The target is XylG, the ATP-binding protein of a bacterial xylose importer. The site combines loops rich in histidine and nonpolar residues with neighboring helices and strands that bear many charged side chains. The binder is a helical miniprotein of 92 residues. All structures and binding effects described here are inferred by computation, not observed in experiments.

Target sequence: MTSLQKSDAPAAGSAVVCRNLTRFFGAVRALHQVSLSINRGEIVCLVGDNGAGKSTLVKILSGTLAPDDGRIEIDGRDYRRYDMREAQRLGIQTVHQHLALCDKLSAAENIVLGREPGRFRFGPIEVFDRARAREIAEQSLKAVSATIPNIDLPVEKLSGGQRQAIAIARAVNAADRMVIFDEPTAALGIKQTAATLDAIRKVADTGLAALVIMHNLDDVYEIADRIIALRLGFVVADVPRSGMSRSELAARMSGHD

Starting binder: HELTFKEIVERAVKRLREVEAEVKDEEDRALFKEMIDDFADFFGGKIAQEVDLEEAQRILSDLVTLMSNLDIPIDDAISTLIAQIIEKLRNR

Co-folded model of the target and the binder:
């Protein structure tokens, strides 16, 4: 047997590296030379007050906004910009607060949307393989420890927590690099918050990077491997969870340090 | 009376344009408009049998993904029309 270097792919390493990202909106510089990295299998919590630059960074990484300067490095290649379709091709998915589920579609249909398998692989004659689609949906839900009693029901019939789990499962089914979670616990009760944080941990356990935007520092300190804080477009902290107390982090975010 | 595929697509484009008009951020609105144009160009004027299934799925997924990334809610009307499009494609 060859040495253990073998089959080291995927080795622990960067999923995305941002170098000196800068973005203006008119005269306002929303990002000031933001540099950070996010590793595969890692949960990085991105924190900061409103106007700190979090949404601008998320839009750049998801391909809906181009930076004015700087680079994004993925797999050793530098990108000055990429659009949403390229972000998808690069394996980056986003789960937003509003979820973007099609309420009239089932759990299975939402999870496989745009990727529904066919049974006949010849030319123009293709029939959807519904059994395979259900299998894919079930595997994705299992990967995030979610139980949906009937994956053929329209998701409008499901609880908010079940809907959240479906959105995460769809992202897991489509991602192979990173999932961005934009305020995933906002408007959730205590039980649903705990389930969502567990699902995010499961996503990271599959080898995906997780970039999680959160305001509640208790949730941050429960789940983060690393914490990155933004203030007024600057990175003001980039530490392991254990490297800064909640009160120290809050001071950095507000500028009272 | 059940809507035809063409009528479902026309209603979907109309509703998407109404939502587009309410998007405040100019760059977001321009991206959404471009996506709606692609949707309308691909589906417009066709019967379900004329639609390439793989490309249709890509276009529907791109639309939903962009709406998500721009924090544009998928309301009941849009969701219903997307479900109807998928059903017509499934039963062609």
């Amino acid at each position: 047997m060859t040495s253990l270097q073998k089959s080291d792919a995927p080795a622990a390493g960067s999923a995305v590296v941002c170098r000196n990202l800068t973005r203006f909106f008119g005269a306002v510089r929303a990002l000031h030379q933001v540099s950070l990295s996010i590793n595969r299998g890692e949960i990085v919590c991105l924190v900061g007050d409103n106007g700190a630059g979090k949404s601008t960074l998320v839009k750049i990484l998801s391909g809906t906004l181009a930076p004015d300067d700087g680079r994004i490095e993925i797999d050793g290649r530098d990108y000055r910009r990429y659009d949403m379709r390229e972000a998808q091709r690069l394996g980056i998915q986003t789960v937003h607060q509003h979820l973007a589920l099609c309420d009239k579609l089932s759990a299975a249909e939402n999870i496989v949307l745009g990727r529904e398998p066919g049974r006949f692989r010849f030319g123009p004659i293709e029939v959807f393989d519904r059994a395979r689609a259900r299998e894919i949906a079930e595997q994705s839900l299992k990967a995030v420890s979610a139980t949906i009693p009937n994956i053929d029901l329209p998701v409008e019939k499901l609880s908010g927590g079940q809907r959240q789990a479906i959105a995460i499962a769809r992202a897991v089914n489509a991602a192979d690099r990173m999932v961005i979670f934009d305020e995933p616990t906002a408007a959730l009760g205590i039980k649903q918050t705990a389930a969502t944080l567990d699902a995010i941990r499961k996503v990271a356990d599959t080898g995906l990077a997780a970039l999680v935007i959160m305001h509640n520092l208790d949730d941050v300190y429960e789940i983060a491997d690393r914490i990155i804080a933004l203030r007024l477009g600057f990175v003001v902290a980039d530490v392991p969870r254990s490297g800064m107390s909640r009160s120290e982090l809050a001071a950095r975010m507000s500028g009272h340090d | 009376h059940e809507l035809t595929f063409k009528e479902i697509v026309e209603r979907a484009v109309k509703r998407l344009r109404e939502v587009e008009a309410e998007v405040k951020d100019e760059e977001d609105r321009a991206l959404f408009k471009e996506m709606i144009d692609d949707f309308a160009d691909f589906f417009g004027g066709k019967i379900a049998q004329e639609v390439d299934l793989e490309e249709a799925q890509r276009i529907l997924s791109d639309l939903v993904t962009l709406m998500s990334n721009l924090d544009i809610p998928i309301d009941d009307a849009i969701s219903t029309l997307i479900a109807q499009i998928i059903e017509k494609l499934r039963n062609r």

Each round makes a replacement in the parent, the best binder so far. What does R90H do, given that R90, on binder helix 4, forms salt bridges with target E109 and E116, touches F128 and lies near the like-charged R130? The variant ranks about the same, and the parent stays. H90 keeps only the F128 contact, while binder L53 and Q57 lose theirs with that ring and Q57 loses a hydrogen bond. Relief from repulsion by target R130 may offset these losses.

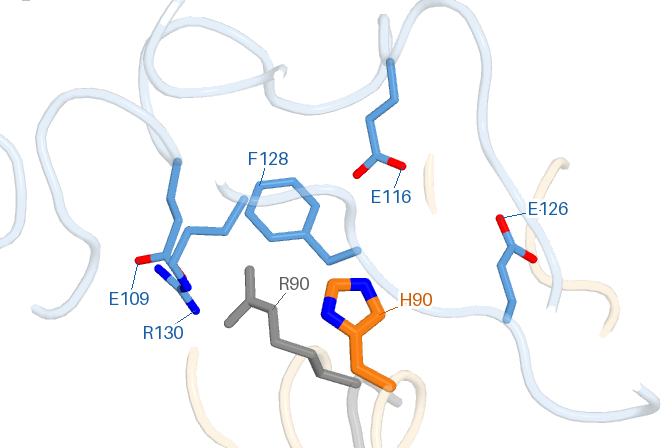
R90H near target E109, E116, F128 and R130, with the old side chain gray, the new one orange and target residues blue. The close-ups each come from a single predicted structure, whose polar contacts are dashed; the text counts only contacts that most of the models share.

What about S79R, where the helix 4 serine rests against target C102 and K104 and hydrogen-bonds to the backbone of D103 and K104? It is strongly disfavored by the calculation and is dropped. The binder can no longer be placed reliably, so its new contacts are unknown. Arginine is probably too large for a spot so close to the target's backbone.

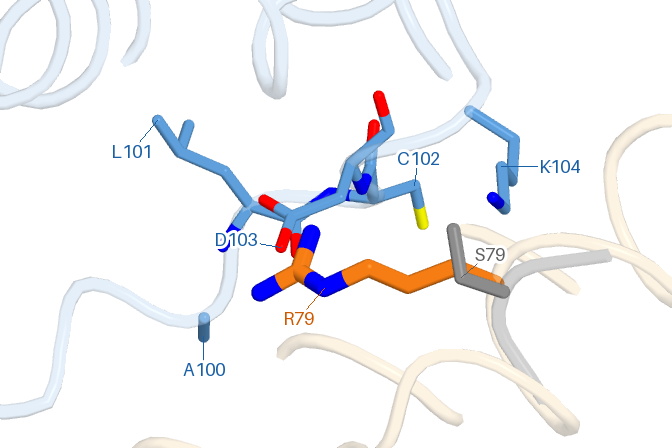
S79R laid onto the parent's pose, beside target C102, D103 and K104.

Does L53I matter, when this helix 3 leucine leans on target F128? The ranking hardly moves, and leucine stays. Isoleucine meets the same ring, suggesting that either nonpolar shape serves. A new salt bridge between binder E54 and target R121, among other shifts, brings no net benefit.

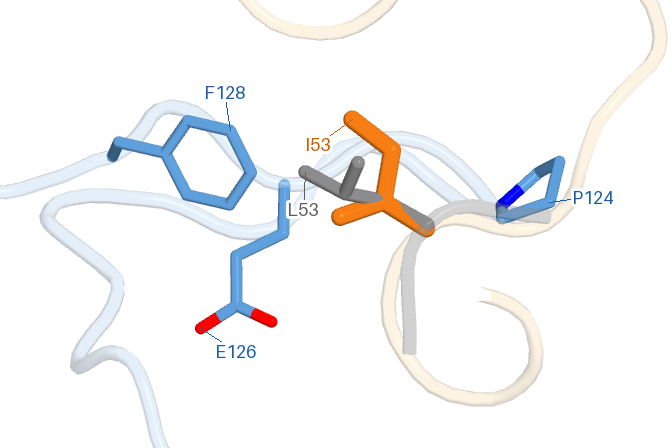
L53I with target P124, E126 and F128.

How does L66M fare, farther along helix 3, where leucine lies against target M84? The modelled interface improves, and this variant becomes the parent. M66 keeps the contact, and binder M35 now touches target R85. The unbranched, flexible methionine may fit this surface more comfortably than leucine.

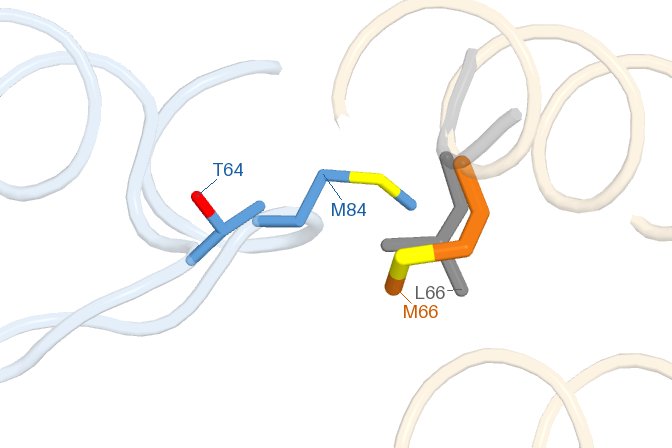
L66M with target T64 and M84.

What follows from S68G, which removes a helix 3 side chain that only grazes target T94, H96, L99 and A100? The variant is predicted to bind more tightly and is carried forward. G68 lightly touches target H96 and A100, while binder D76 gains contact with target K104 and binder R92 hydrogen-bonds to the backbone of target E126. Glycine usually costs helix stability, but here it may let the helix settle closer to the target's loop.

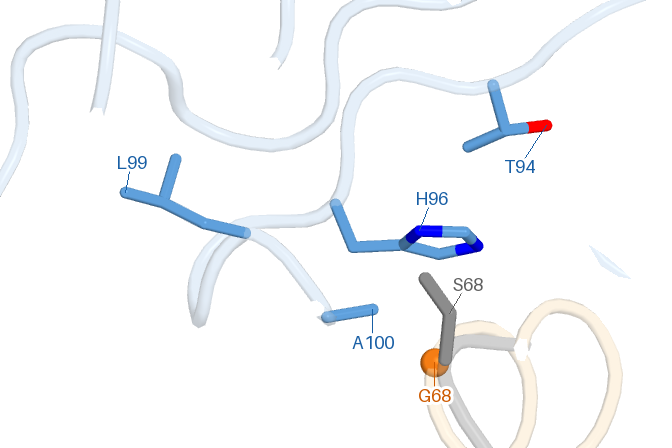
S68G among target T94, H96, L99 and A100.

Does D38E make a difference on helix 2, where the aspartate has no consistent target partner in this parent? The calculation is essentially indifferent, so D38 remains. The longer glutamate forms a salt bridge with target R85, but competition from water may leave that pairing worth little.

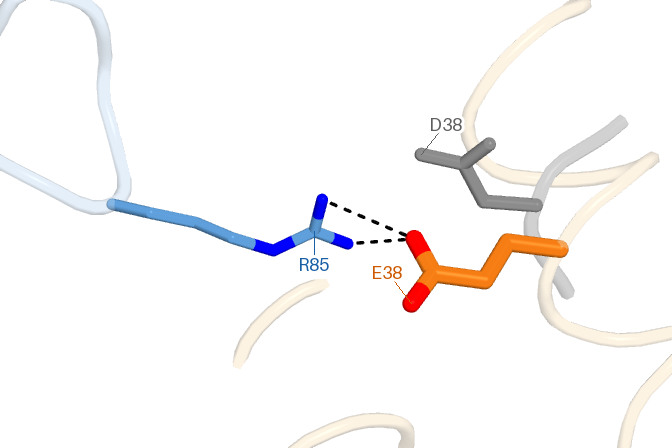
D38E beside target R85.

What happens with R58S, given that this helix 3 arginine touches target R85, another positive residue? It ranks level with the parent and is not kept. Serine only brushes R85, so the loss of repulsion and the loss of packing may cancel.

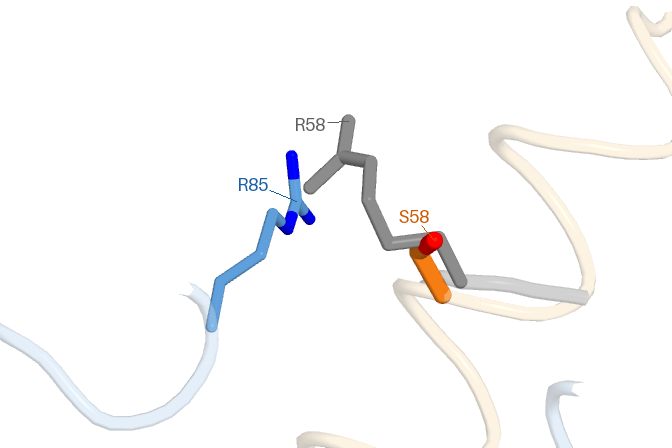
R58S beside target R85.

Can N91D affect the interface from the end of helix 4, where asparagine makes no lasting target contact? The replacement is computed to be neutral, and N91 stays. Aspartate finds no steady partner either, which probably explains the result.

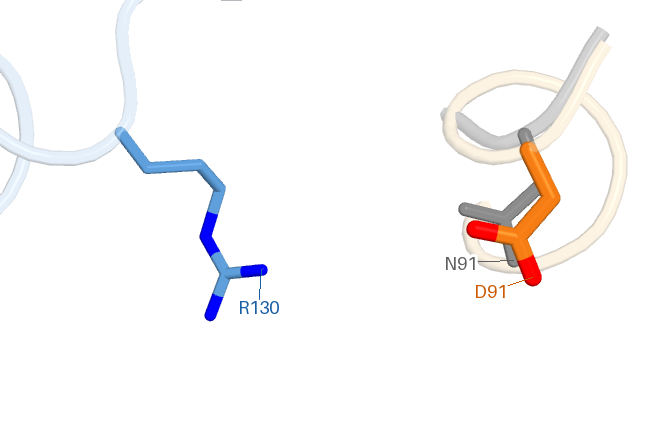
N91D with target R130.

How does the binder respond to S61G, at a helix 3 serine that skims target Q88, L113 and G114? The replacement is favored by the calculation and joins M66 and G68 in the parent. G61 remains in light contact with target L113 and G114, and binder Q57 gains a hydrogen bond to the G114 backbone. Removing the side chain plausibly lets the helix approach this loop more closely.

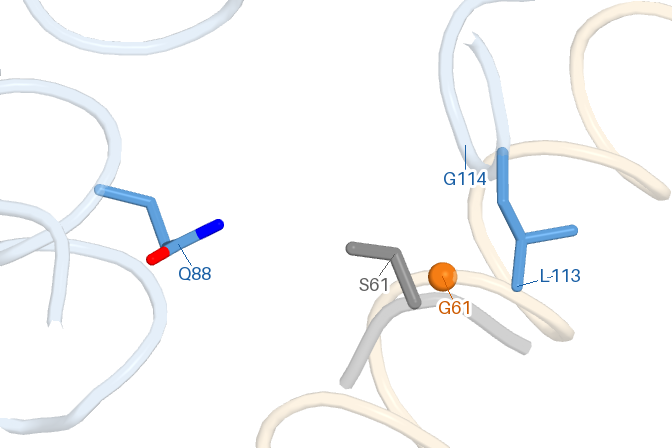
S61G with target Q88, L113 and G114.

What comes of D71N, in the binder loop after helix 3, where aspartate hydrogen-bonds to target H98? The ranking is much the same, and D71 is retained. Asparagine makes only glancing contact with the histidine, suggesting that the hydrogen bond contributes little overall.

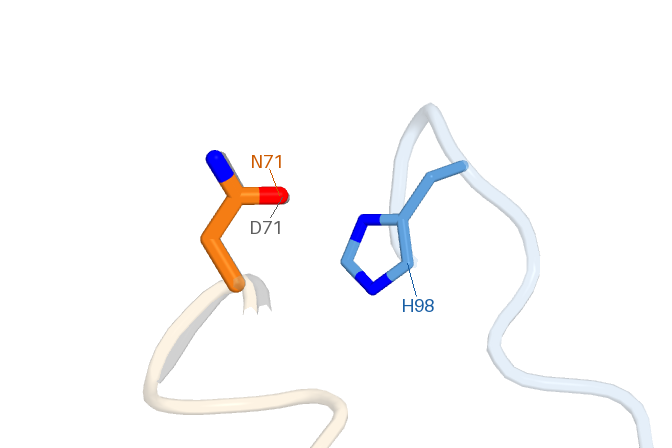
D71N beside target H98.

What does Q57N do, when this helix 3 glutamine hydrogen-bonds to the backbone of target G114, R115 and E116 and lies against G114, E116 and F128? The modelled interface is about as good as before, and the parent stands. The shorter asparagine keeps the bonds to G114 and R115 and touches target G114 and I125. The new contact may compensate for those it gives up.

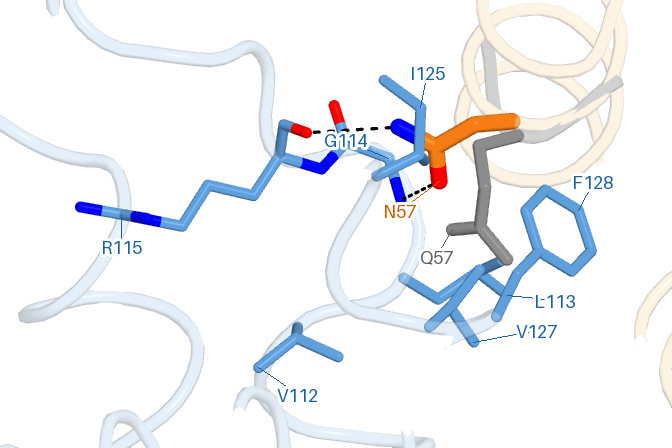
Q57N with target G114, R115, I125 and F128.

And Q57S, which puts a still shorter side chain in place of the glutamine bonded to that loop? It too ranks alongside the parent and is set aside. Serine preserves the backbone hydrogen bonds, adds one to the side chain of target E116, and touches E116 and F128. A small hydroxyl group apparently can do the amide's job here.

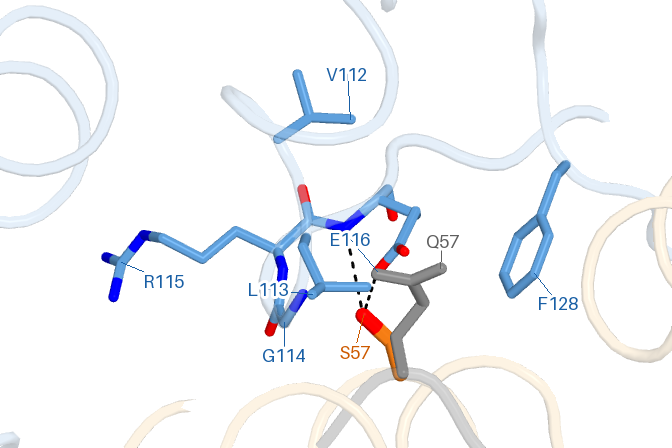
Q57S with target G114, R115, E116 and F128.

What is the effect of G68N, where the parent's glycine now hydrogen-bonds through its backbone to target H96 and H98? The variant is predicted to bind more weakly, so glycine stays. N68 bonds to the backbone of target T94 and rests on A100, but the glycine's bonds disappear, as does one between binder N69 and target H96. Since serine also ranks below glycine, a side chain here probably holds the helix away from the histidines.

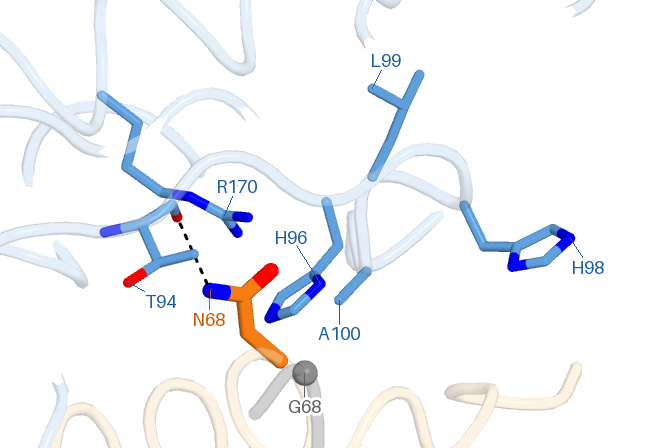
G68N among target T94, H96, H98 and A100.

How does G61Q compare, replacing the glycine that lightly touches target L113 and G114? The modelled interface deteriorates, and the parent is unchanged. Glutamine presses against G114, but binder Q57 loses its hydrogen bond to that residue. Farther off, binder L31 and D38 lose target T64 and R85 respectively, while binder E55 pairs with R85. As with serine, the side chain may act as a spacer, here large enough to shift the binder.

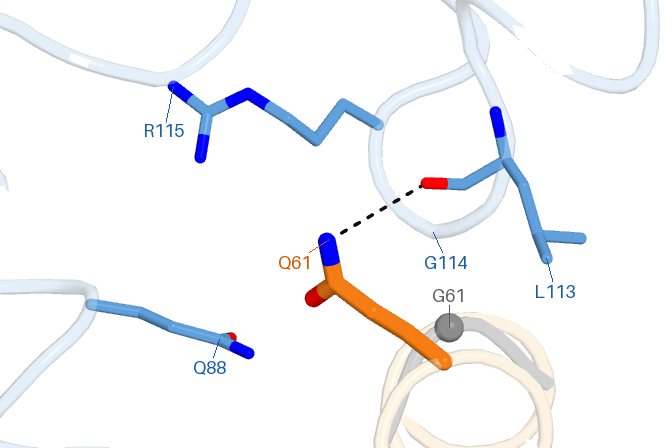
G61Q with target Q88, L113, G114 and R115.

What about Q57R, which brings length and positive charge to the position bonded to the backbone of target G114, R115 and E116? The calculation shows no clear preference, and glutamine remains. Arginine lies along the same loop, keeps only the E116 backbone bond and forms a salt bridge with target E126. The exchange appears to be roughly even.

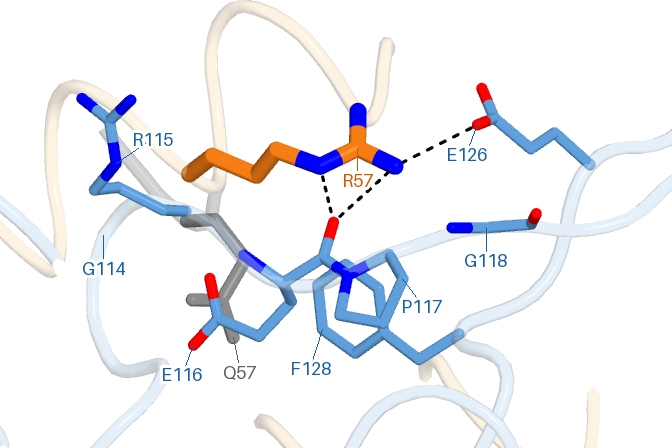
Q57R with target G114, R115, E116 and E126.

How does N91D behave in the present parent, which carries G61 and still gives N91 no steady target partner? Again the ranking barely changes, and the replacement is left out. D91 also makes no consistent contact, as expected for a position outside the interface.

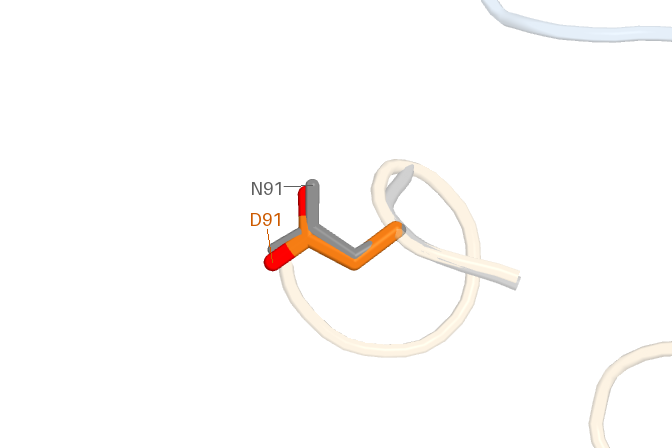
N91D, with no target residue close enough to be drawn.

What does D38Q do, now that the parent's aspartate forms a salt bridge with target R85? It is computed to be about neutral, and D38 is kept. Glutamine hydrogen-bonds to R85 instead. With aspartate, glutamate and glutamine all comparable, a negative charge seems unnecessary here.

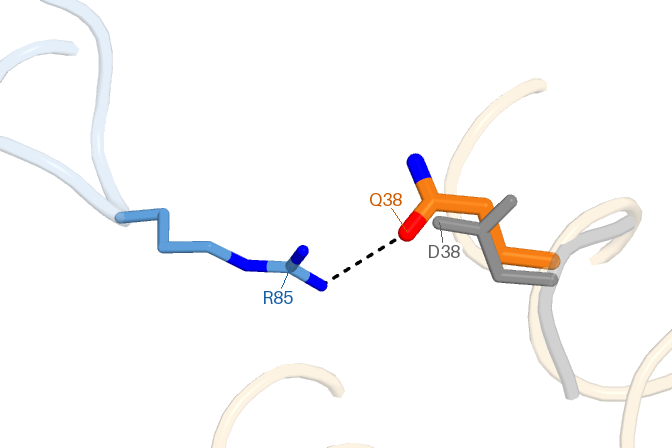
D38Q beside target R85.

The best design overall is S61G+L66M+S68G, which ranks far better than the starting binder and has a confidently predicted interface.

Its sequence: HELTFKEIVERAVKRLREVEAEVKDEEDRALFKEMIDDFADFFGGKIAQEVDLEEAQRILGDLVTMMGNLDIPIDDAISTLIAQIIEKLRNR

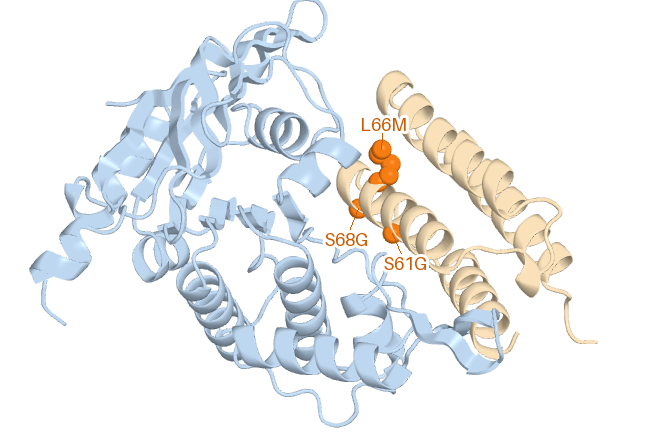
The whole final complex, with the target pale blue, the binder pale orange and the side chains that differ from the start as orange spheres.

The predictions favor a binder whose helix 3 can lie close against the target. That means glycine at binder position 61, facing target L113 and G114, and at 68, where the backbone bonds to target H96 and H98. Between them, methionine is preferred to leucine at 66, against target M84. On helix 4, the predictions favor keeping the small S79, which bonds to the backbone of target D103 and K104. Binder V64, I74, I82 and I86 supply nonpolar contacts, and binder E27, D28 and D62 pair with target R23, K59 and R85, though no round tests their importance.

There is more freedom elsewhere in the binder. Position 57 accepts polar side chains of varied length that hydrogen-bond to the target's backbone, 53 takes leucine or isoleucine, and the charge changes tried at 38, 58, 71, 90 and 91 make little computed difference. What the predictions disfavor is bulk where the chains come close: serine or glutamine at 61, serine or asparagine at 68 and, most strongly, arginine at 79.